# Antibody Fv replacements against a Streptomyces peptidoglycan-binding domain

The binder, an antibody Fv, covers two helical stretches and the adjoining loop of a peptidoglycan-binding domain-containing protein from Streptomyces. Structures and binding outcomes alike come from computed predictions of the interface, not from measurement.

Target: MNTGLGPAGSVDDAPVLARGDRGNNVLDLQRRLRTAGIGTAPLDGVYGQPTEAAVQNYQALRGIRTDPSGVYGPDTRAVLEAET

Starting design: VH: DVQLQESGPSLVKPSQTLSLTCSVTGDSITSGYWSWIRKFPGNRLEYMGYVNYNGDTYYNPSLKSRISITRDTSKNQYYLDLNSVTTEDTATYYCANESTGYWGQGTLVTVSA VL: DIVLTQSPATLSVTPGNSVSLSCRASQSVKLSLHWYQQKSHESPRLLIKYALFRESGIPSRFRGRGRGTRFRLSINSVETEDFGMYFCQQTHSDSSTFGGGTKLEIK

Modelled complex:
């Protein structure tokens, strides 16, 4: 539903993803991680230990220190989505 | 809100160790990255290093033999030690939280005989 | 070390006009380039993180663009409060570095 707010809510409205999450949002993350060069990211839609490690690796390779380590927060999402 | 405050001597003699404290409020130093940066006369900034949430450190290679960054999580403080200073180490020293981009007020340290 | 070269060193502008500040990296830093403002007697203030994203509370007249090795900070309709030093910083490697700065001053 369009609330008239324009596109301002795209990244800001997206959920933080972390260990224990699952579903299509996690699968999208995993695909983007692979596109960004993190070949160890699984493609199972499960934010388990391998996905947490893949996010940590991506954050290290991009110098992202503004989200918790291994957590797909707003800054990690913004950077990943901007390059994929 | 995270606040950082540098403290320590404003005058240090050559060959001595420069020791500074960063006192942190509003967040735990066991989360994120906590750095030291200095600004020389003439506005040049130099990244000195960090201590992170795991207690791991990174030191700028130009300083590696002389620098130590440590922390005391019970006091929520982290520290800079810079050994064997010379007048070239005269600068304003800042502590900073890299997660938020907040810096302390800075403290001028003059190295002079 | 990744060298960041800022230009110009000094930029004189009449309030109300727009400016663009440059930061060039000696090798790709992807989007891991940040812009700070430092006014006289103040601590540096983060304006733009990861090349593109304004920090909370930063006026919309500040805009970042670029990726890789070439970055710009634009300030539309400069206000008197905007004068001061501007630094870029890369965090692509653990060996973070800063540019030499651009002084924005009243014309």
């Amino acid at each position: 539903m369009n609330t008239g707010l324009g596109p301002a809510g795209s990244v800001d409205d997206a959920p933080v993803l972390a260990r224990g999450d699952r579903g299509n949002n996690v699968l999208d993350l995993q695909r983007r991680l692979r596109t960004a060069g993190i070949g160890t990211a699984p493609l199972d839609g499960v934010y388990g230990q391998p996905t947490e490690a893949a996010v940590q690796n991506y954050q290290a390779l991009r110098g992202i220190r503004t989200d918790p380590s291994g957590v797909y927060g707003p800054d990690t999402r913004a950077v990943l989505e901007a390059e994929t | 809100d995270v606040q950082l405050q540098e403290s320590g001597p404003s005058l240090v003699k050559p060959s001595q160790t420069l020791s500074l404290t960063c006192s942190v409020t509003g967040d735990s130093i066991t989360s994120g990255y906590w750095s030291w940066i200095r600004k020389f006369p003439g506005n040049r900034l130099e990244y000195m290093g960090y201590v992170n949430y795991n207690g791991d450190t990174y030191y700028n290679p130009s300083l590696k033999s002389r620098i130590s960054i440590t922390r005391d999580t019970s006091k929520n403080q982290y520290y800079l030690d810079l050994n064997s200073v010379t007048t070239e180490d005269t600068a304003t020293y800042y502590c900073a939280n890299e997660s938020t981009g907040y810096w302390g007020q800075g403290t001028l340290v003059t190295v002079s005989a | 070390d990744i060298v960041l070269t800022q230009s110009p060193a000094t930029l004189s502008v009449t309030p109300g006009n727009s400016v663009s500040l440059s930061c060039r990296a000696s090798q790709s830093v992807k989007l891991s380039l940040h812009w700070y403002q430092q006014k006289s007697h103040e601590s540096p203030r983060l304006l733009i993180k990861y090349a593109l994203f304004r920090e909370s509370g930063i006026p919309s007249r500040f805009r970042g663009r670029g990726r890789g090795t070439r970055f710009r900070l634009s300030i539309n309709s400069v206000e008197t409060e905007d004068f001061g030093m501007y630094f870029c910083q890369q965090t692509h490697s653990d060996s973070s570095t800063f540019g030499g700065g651009t002084k924005l001053e009243i014309k």

Numbering runs sequentially along each chain. Binder residues are marked VH or VL, and all others belong to the target. One helical stretch presents Leu61 and Arg62, the loop runs on through Arg65 to Ser69, and the other helix presents Asp75, Ala78, Val79 and Ala82. Each candidate is built on the current lead and compared with it.

## VH Y50W

This candidate ranks far below the starting design. VH Tyr50, in CDR-H2, packs against Arg65, whereas the tryptophan variant yields no reliable binding geometry. Aromatic rings suit arginine's flat charged group, but the larger indole may not fit here.

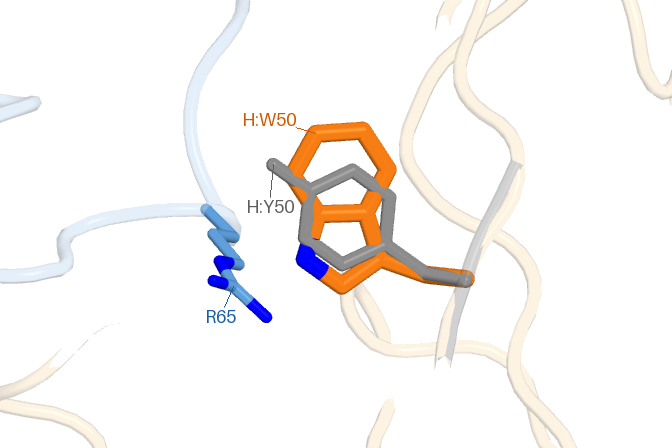
VH Y50W is overlaid on the earlier pose beside Arg65, with the old side chain gray, the new one orange and target residues blue. In every panel, a dashed line is a polar contact in that particular model; the discussion ignores those that don't recur across predictions.

## VL H92L

Leucine scores far above histidine and enters the current lead. VL His92, in CDR-L3, only grazes Leu61 and Gly63, while VL Leu92 packs against Arg62. The gain probably reflects a nonpolar side chain settling along the hydrocarbon stem of that arginine.

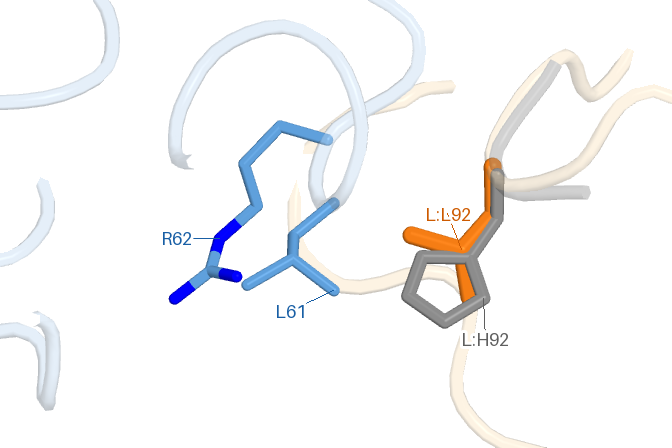
VL H92L is shown with Leu61 and Arg62.

## VL S93A

The ranking is essentially unchanged, so serine stays. VL Ser93 in CDR-L3 brushes Arg65, and alanine makes no consistent target contact. The hydroxyl appears to contribute little.

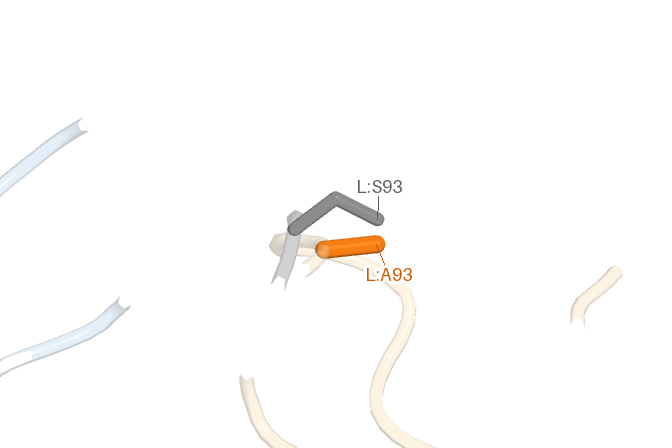
VL S93A is shown with no target residue near enough to draw.

## VL Y50V

Valine ranks far lower, and the complex can no longer be placed with confidence. VL Tyr50 in CDR-L2 lies against Ile64, Thr66, Asp75 and Val79 and hydrogen-bonds to Thr66. A short, branched side chain presumably cannot span loop and helix in this way, and it offers no hydroxyl.

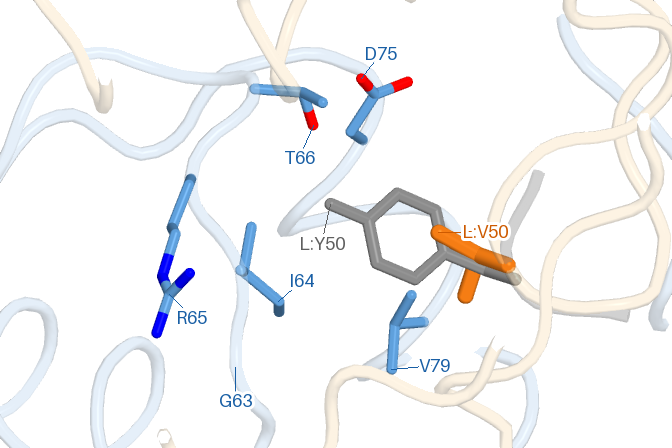
VL Y50V is overlaid on the earlier pose with Ile64, Thr66, Asp75 and Val79.

## VH Y53F

This candidate scores level with the current lead and is not adopted. VH Tyr53 in CDR-H2 both packs against Ser69 and hydrogen-bonds to it. Phenylalanine keeps only the packing, suggesting that the bond is dispensable.

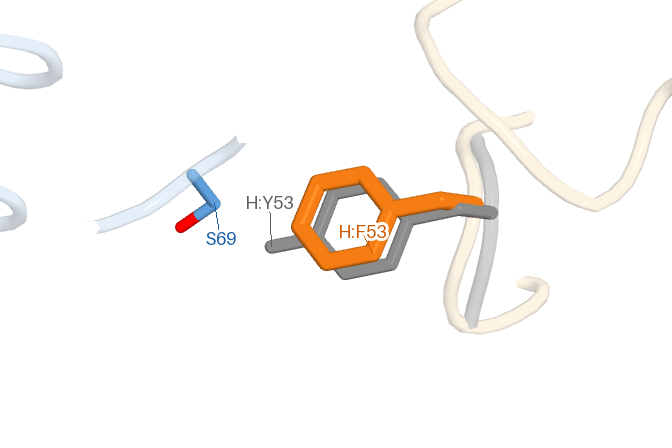
VH Y53F is shown with Ser69.

## VH S31R

With arginine at this CDR-H1 position, the design ranks higher and becomes the current lead. Neither side chain touches the target consistently, so the contacts do not explain the gain.

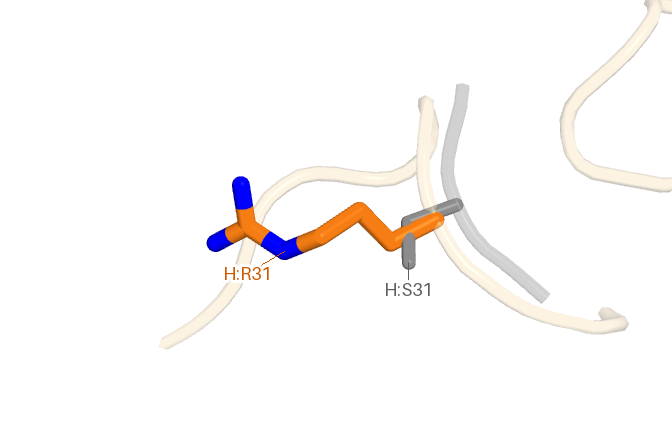
VH S31R is shown with no target residue within drawing range.

## VL S32K

The lysine candidate scores far below the current lead and has no dependable pose. VL Ser32 in CDR-L1 hydrogen-bonds to the Arg62 backbone. Such a close approach probably leaves too little room for a long side chain, and a positive charge near Arg62 may add to the cost.

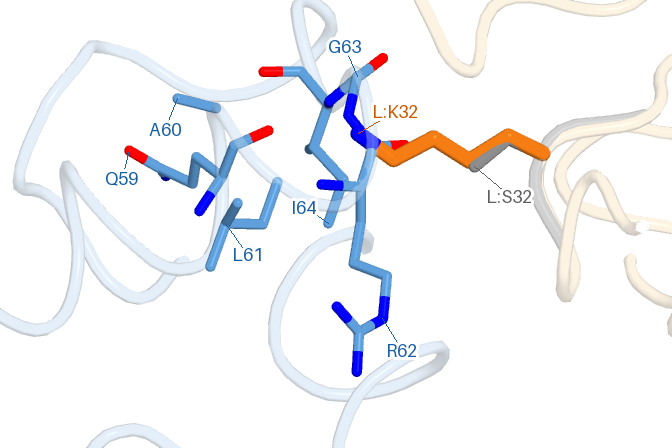
VL S32K is overlaid on the earlier pose beside the target segment from Gln59 to Ile64.

## VL L52Y

Tyrosine ranks lower than leucine at this CDR-L2 position. VL Leu52 barely reaches Ala82, and the ring instead skims Leu5, Gly6 and Pro7 near the target's N-terminus. A hydrogen bond from VL Thr91 to the Gly63 backbone, seen in the starting design, also returns. These contacts give no clear reason for the decline.

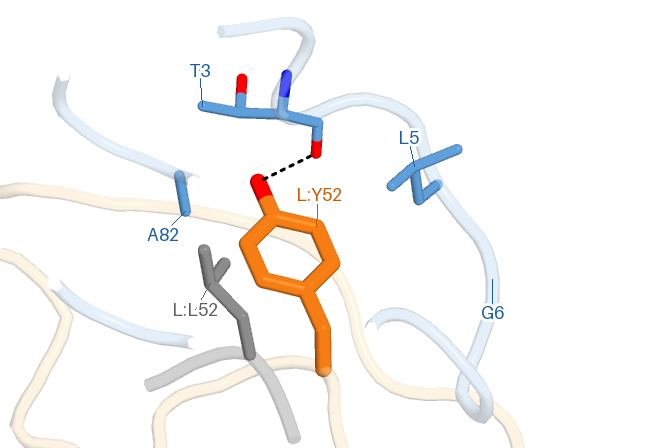
VL L52Y is shown with Thr3, Leu5, Gly6 and Ala82.

## VL F53Y

Adding a hydroxyl makes the design score below the current lead. VL Phe53 in CDR-L2 rests on Ala78. Tyrosine keeps that contact, packs against Pro7 and hydrogen-bonds to the Ala78 backbone. The richer contacts do not account for the loss, although partly burying a polar group may cost more than the bond repays.

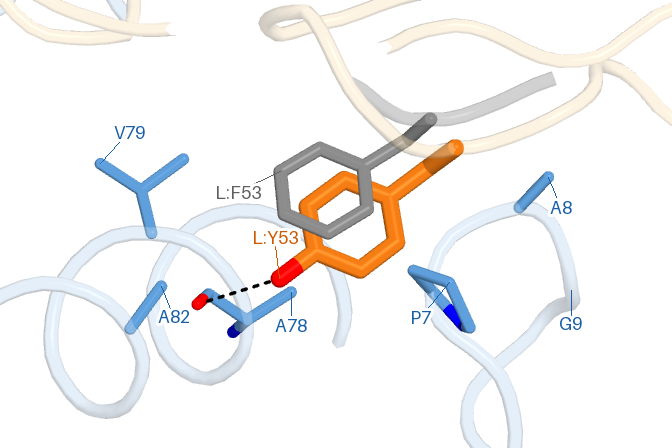
VL F53Y is shown with Pro7, Ala78, Val79 and Ala82.

## VL S32Y

This replacement ranks far lower. The serine's bond to the Arg62 backbone gives way to a model with no trustworthy placement of the binder. Because neutral tyrosine fares as poorly as charged lysine, bulk is the likelier shared cause.

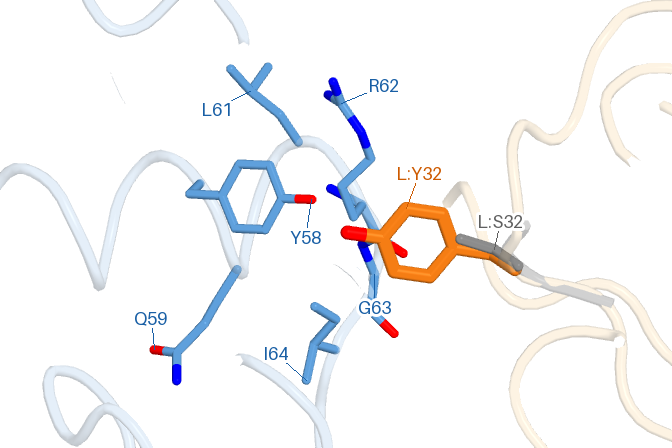
VL S32Y is overlaid on the earlier pose with Leu61, Arg62, Gly63 and Ile64.

## VL L31F

Phenylalanine scores below leucine here. VL Leu31 in CDR-L1 packs against Val79, but the ring sits farther along the helix, on Ala82 and Glu83. Framework VL Arg67 loses its hydrogen bond to the Ala82 backbone, while VL Thr91 regains its bond to Gly63. The exchange seems to sacrifice a well-matched aliphatic contact.

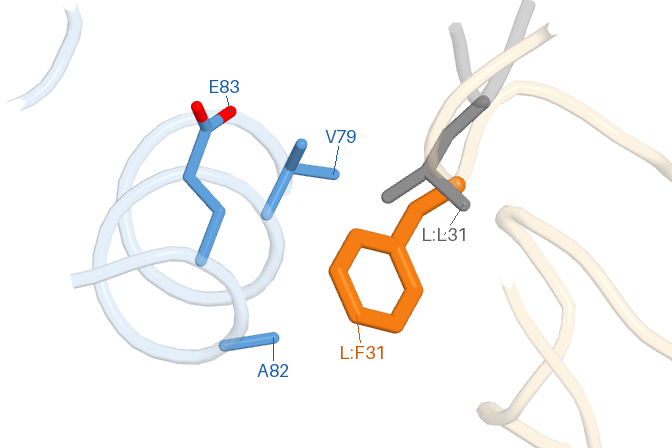
VL L31F is shown with Val79, Ala82 and Glu83.

## VH Y53L

The design ranks lower with leucine, which keeps neither the packing nor the hydrogen bond of VH Tyr53 with Ser69. Since phenylalanine is tolerated, the reach or shape of an aromatic ring probably matters more than the hydroxyl.

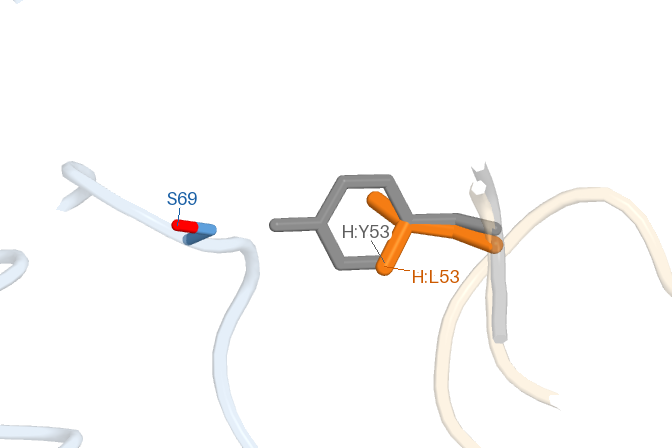
VH Y53L is shown with Ser69.

## VL L92Q

Glutamine scores far below the current lead. It trades the packing of VL Leu92 on Arg62 for a hydrogen bond to the Leu61 backbone. Both polar residues examined here, histidine and glutamine, trail leucine widely, supporting the inference that this position needs nonpolar packing.

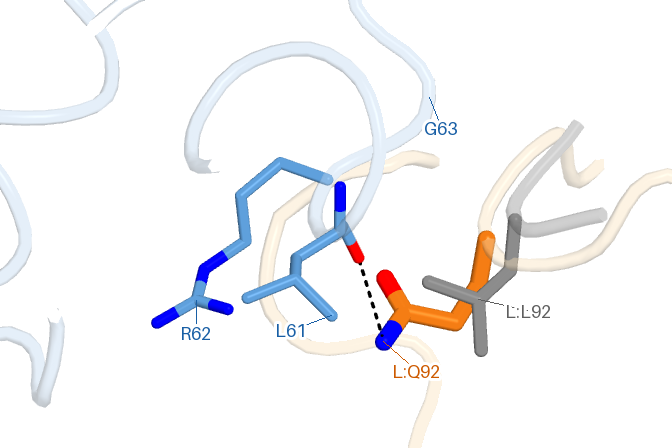
VL L92Q is shown with Leu61, Arg62 and Gly63.

## VH Y53F

Made on the lead that now carries VH Arg31, this replacement again ranks about the same and is not kept. Phenylalanine still packs against Ser69 without the hydrogen bond, reinforcing the view that the hydroxyl is optional.

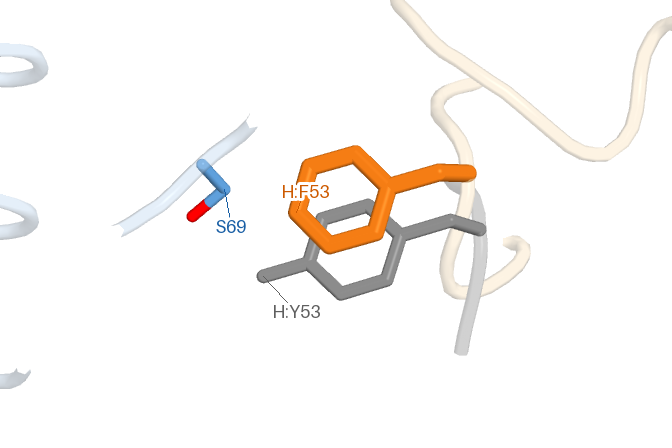
VH Y53F is shown with Ser69.

## VL K30F

This candidate ranks higher and takes over as the current lead. VL Lys30 in CDR-L1 packs against Arg62 but brings two positive charges together. Phenylalanine keeps the packing, probably relieves the repulsion, and offers a ring that could interact favorably with the cation. The gain comes despite losing the VH Tyr53 bond to Ser69, the VH Ser99 bond to the Arg65 backbone and the packing of VH Glu98 on Arg65.

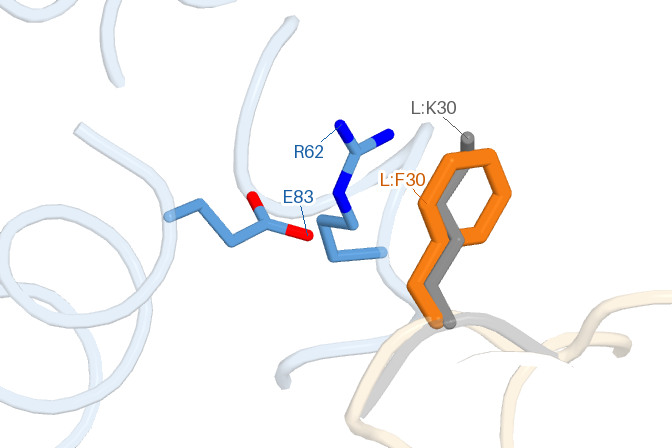
VL K30F is shown with Arg62 and Glu83.

## The final design

The best design combines VH S31R with VL K30F/H92L. It ranks far above the start, and its interface is predicted with confidence.

Final design: VH: DVQLQESGPSLVKPSQTLSLTCSVTGDSITRGYWSWIRKFPGNRLEYMGYVNYNGDTYYNPSLKSRISITRDTSKNQYYLDLNSVTTEDTATYYCANESTGYWGQGTLVTVSA VL: DIVLTQSPATLSVTPGNSVSLSCRASQSVFLSLHWYQQKSHESPRLLIKYALFRESGIPSRFRGRGRGTRFRLSINSVETEDFGMYFCQQTLSDSSTFGGGTKLEIK

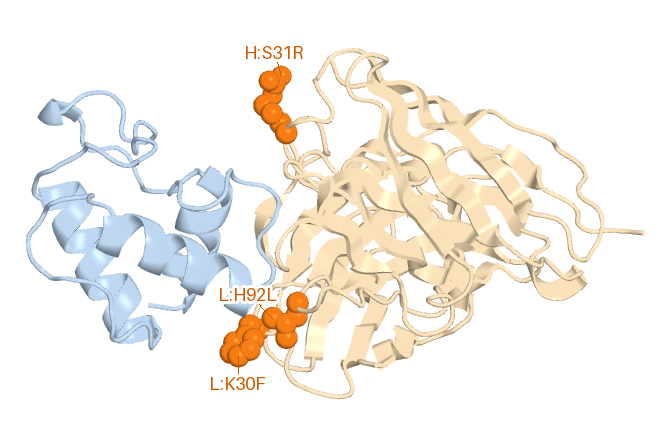
The final complex is shown with the target pale blue, the binder pale orange and the side chains that differ from the start as orange spheres.

## What this target wants from a binder

The predictions favor nonpolar packing around Arg62, supplied by VL Leu92 and VL Phe30, with the small VL Ser32 bonding to its backbone. Arg65 is met by the rings of VH Tyr33 and VH Tyr50 and by salt bridges from VH Glu98 and VL Asp94, although only VH Tyr50 among these is varied.

VL Tyr50 bridges the loop and the helix, where VL Leu31 covers Val79 and VL Phe53 covers Ala78. The unvaried framework residues VL Lys49 and VL Arg67 add a salt bridge to Asp75 and a backbone bond to Ala82. The models also prefer an aromatic ring at VH 53 and, for unclear reasons, arginine at VH 31.

They disfavor positive charge beside Arg62, polar side chains at VL 92, a small one at VL 50, and larger ones at VH 50 or at VL 31, 32, 52 and 53. An added hydrogen bond alone does not ensure better predicted binding on this surface.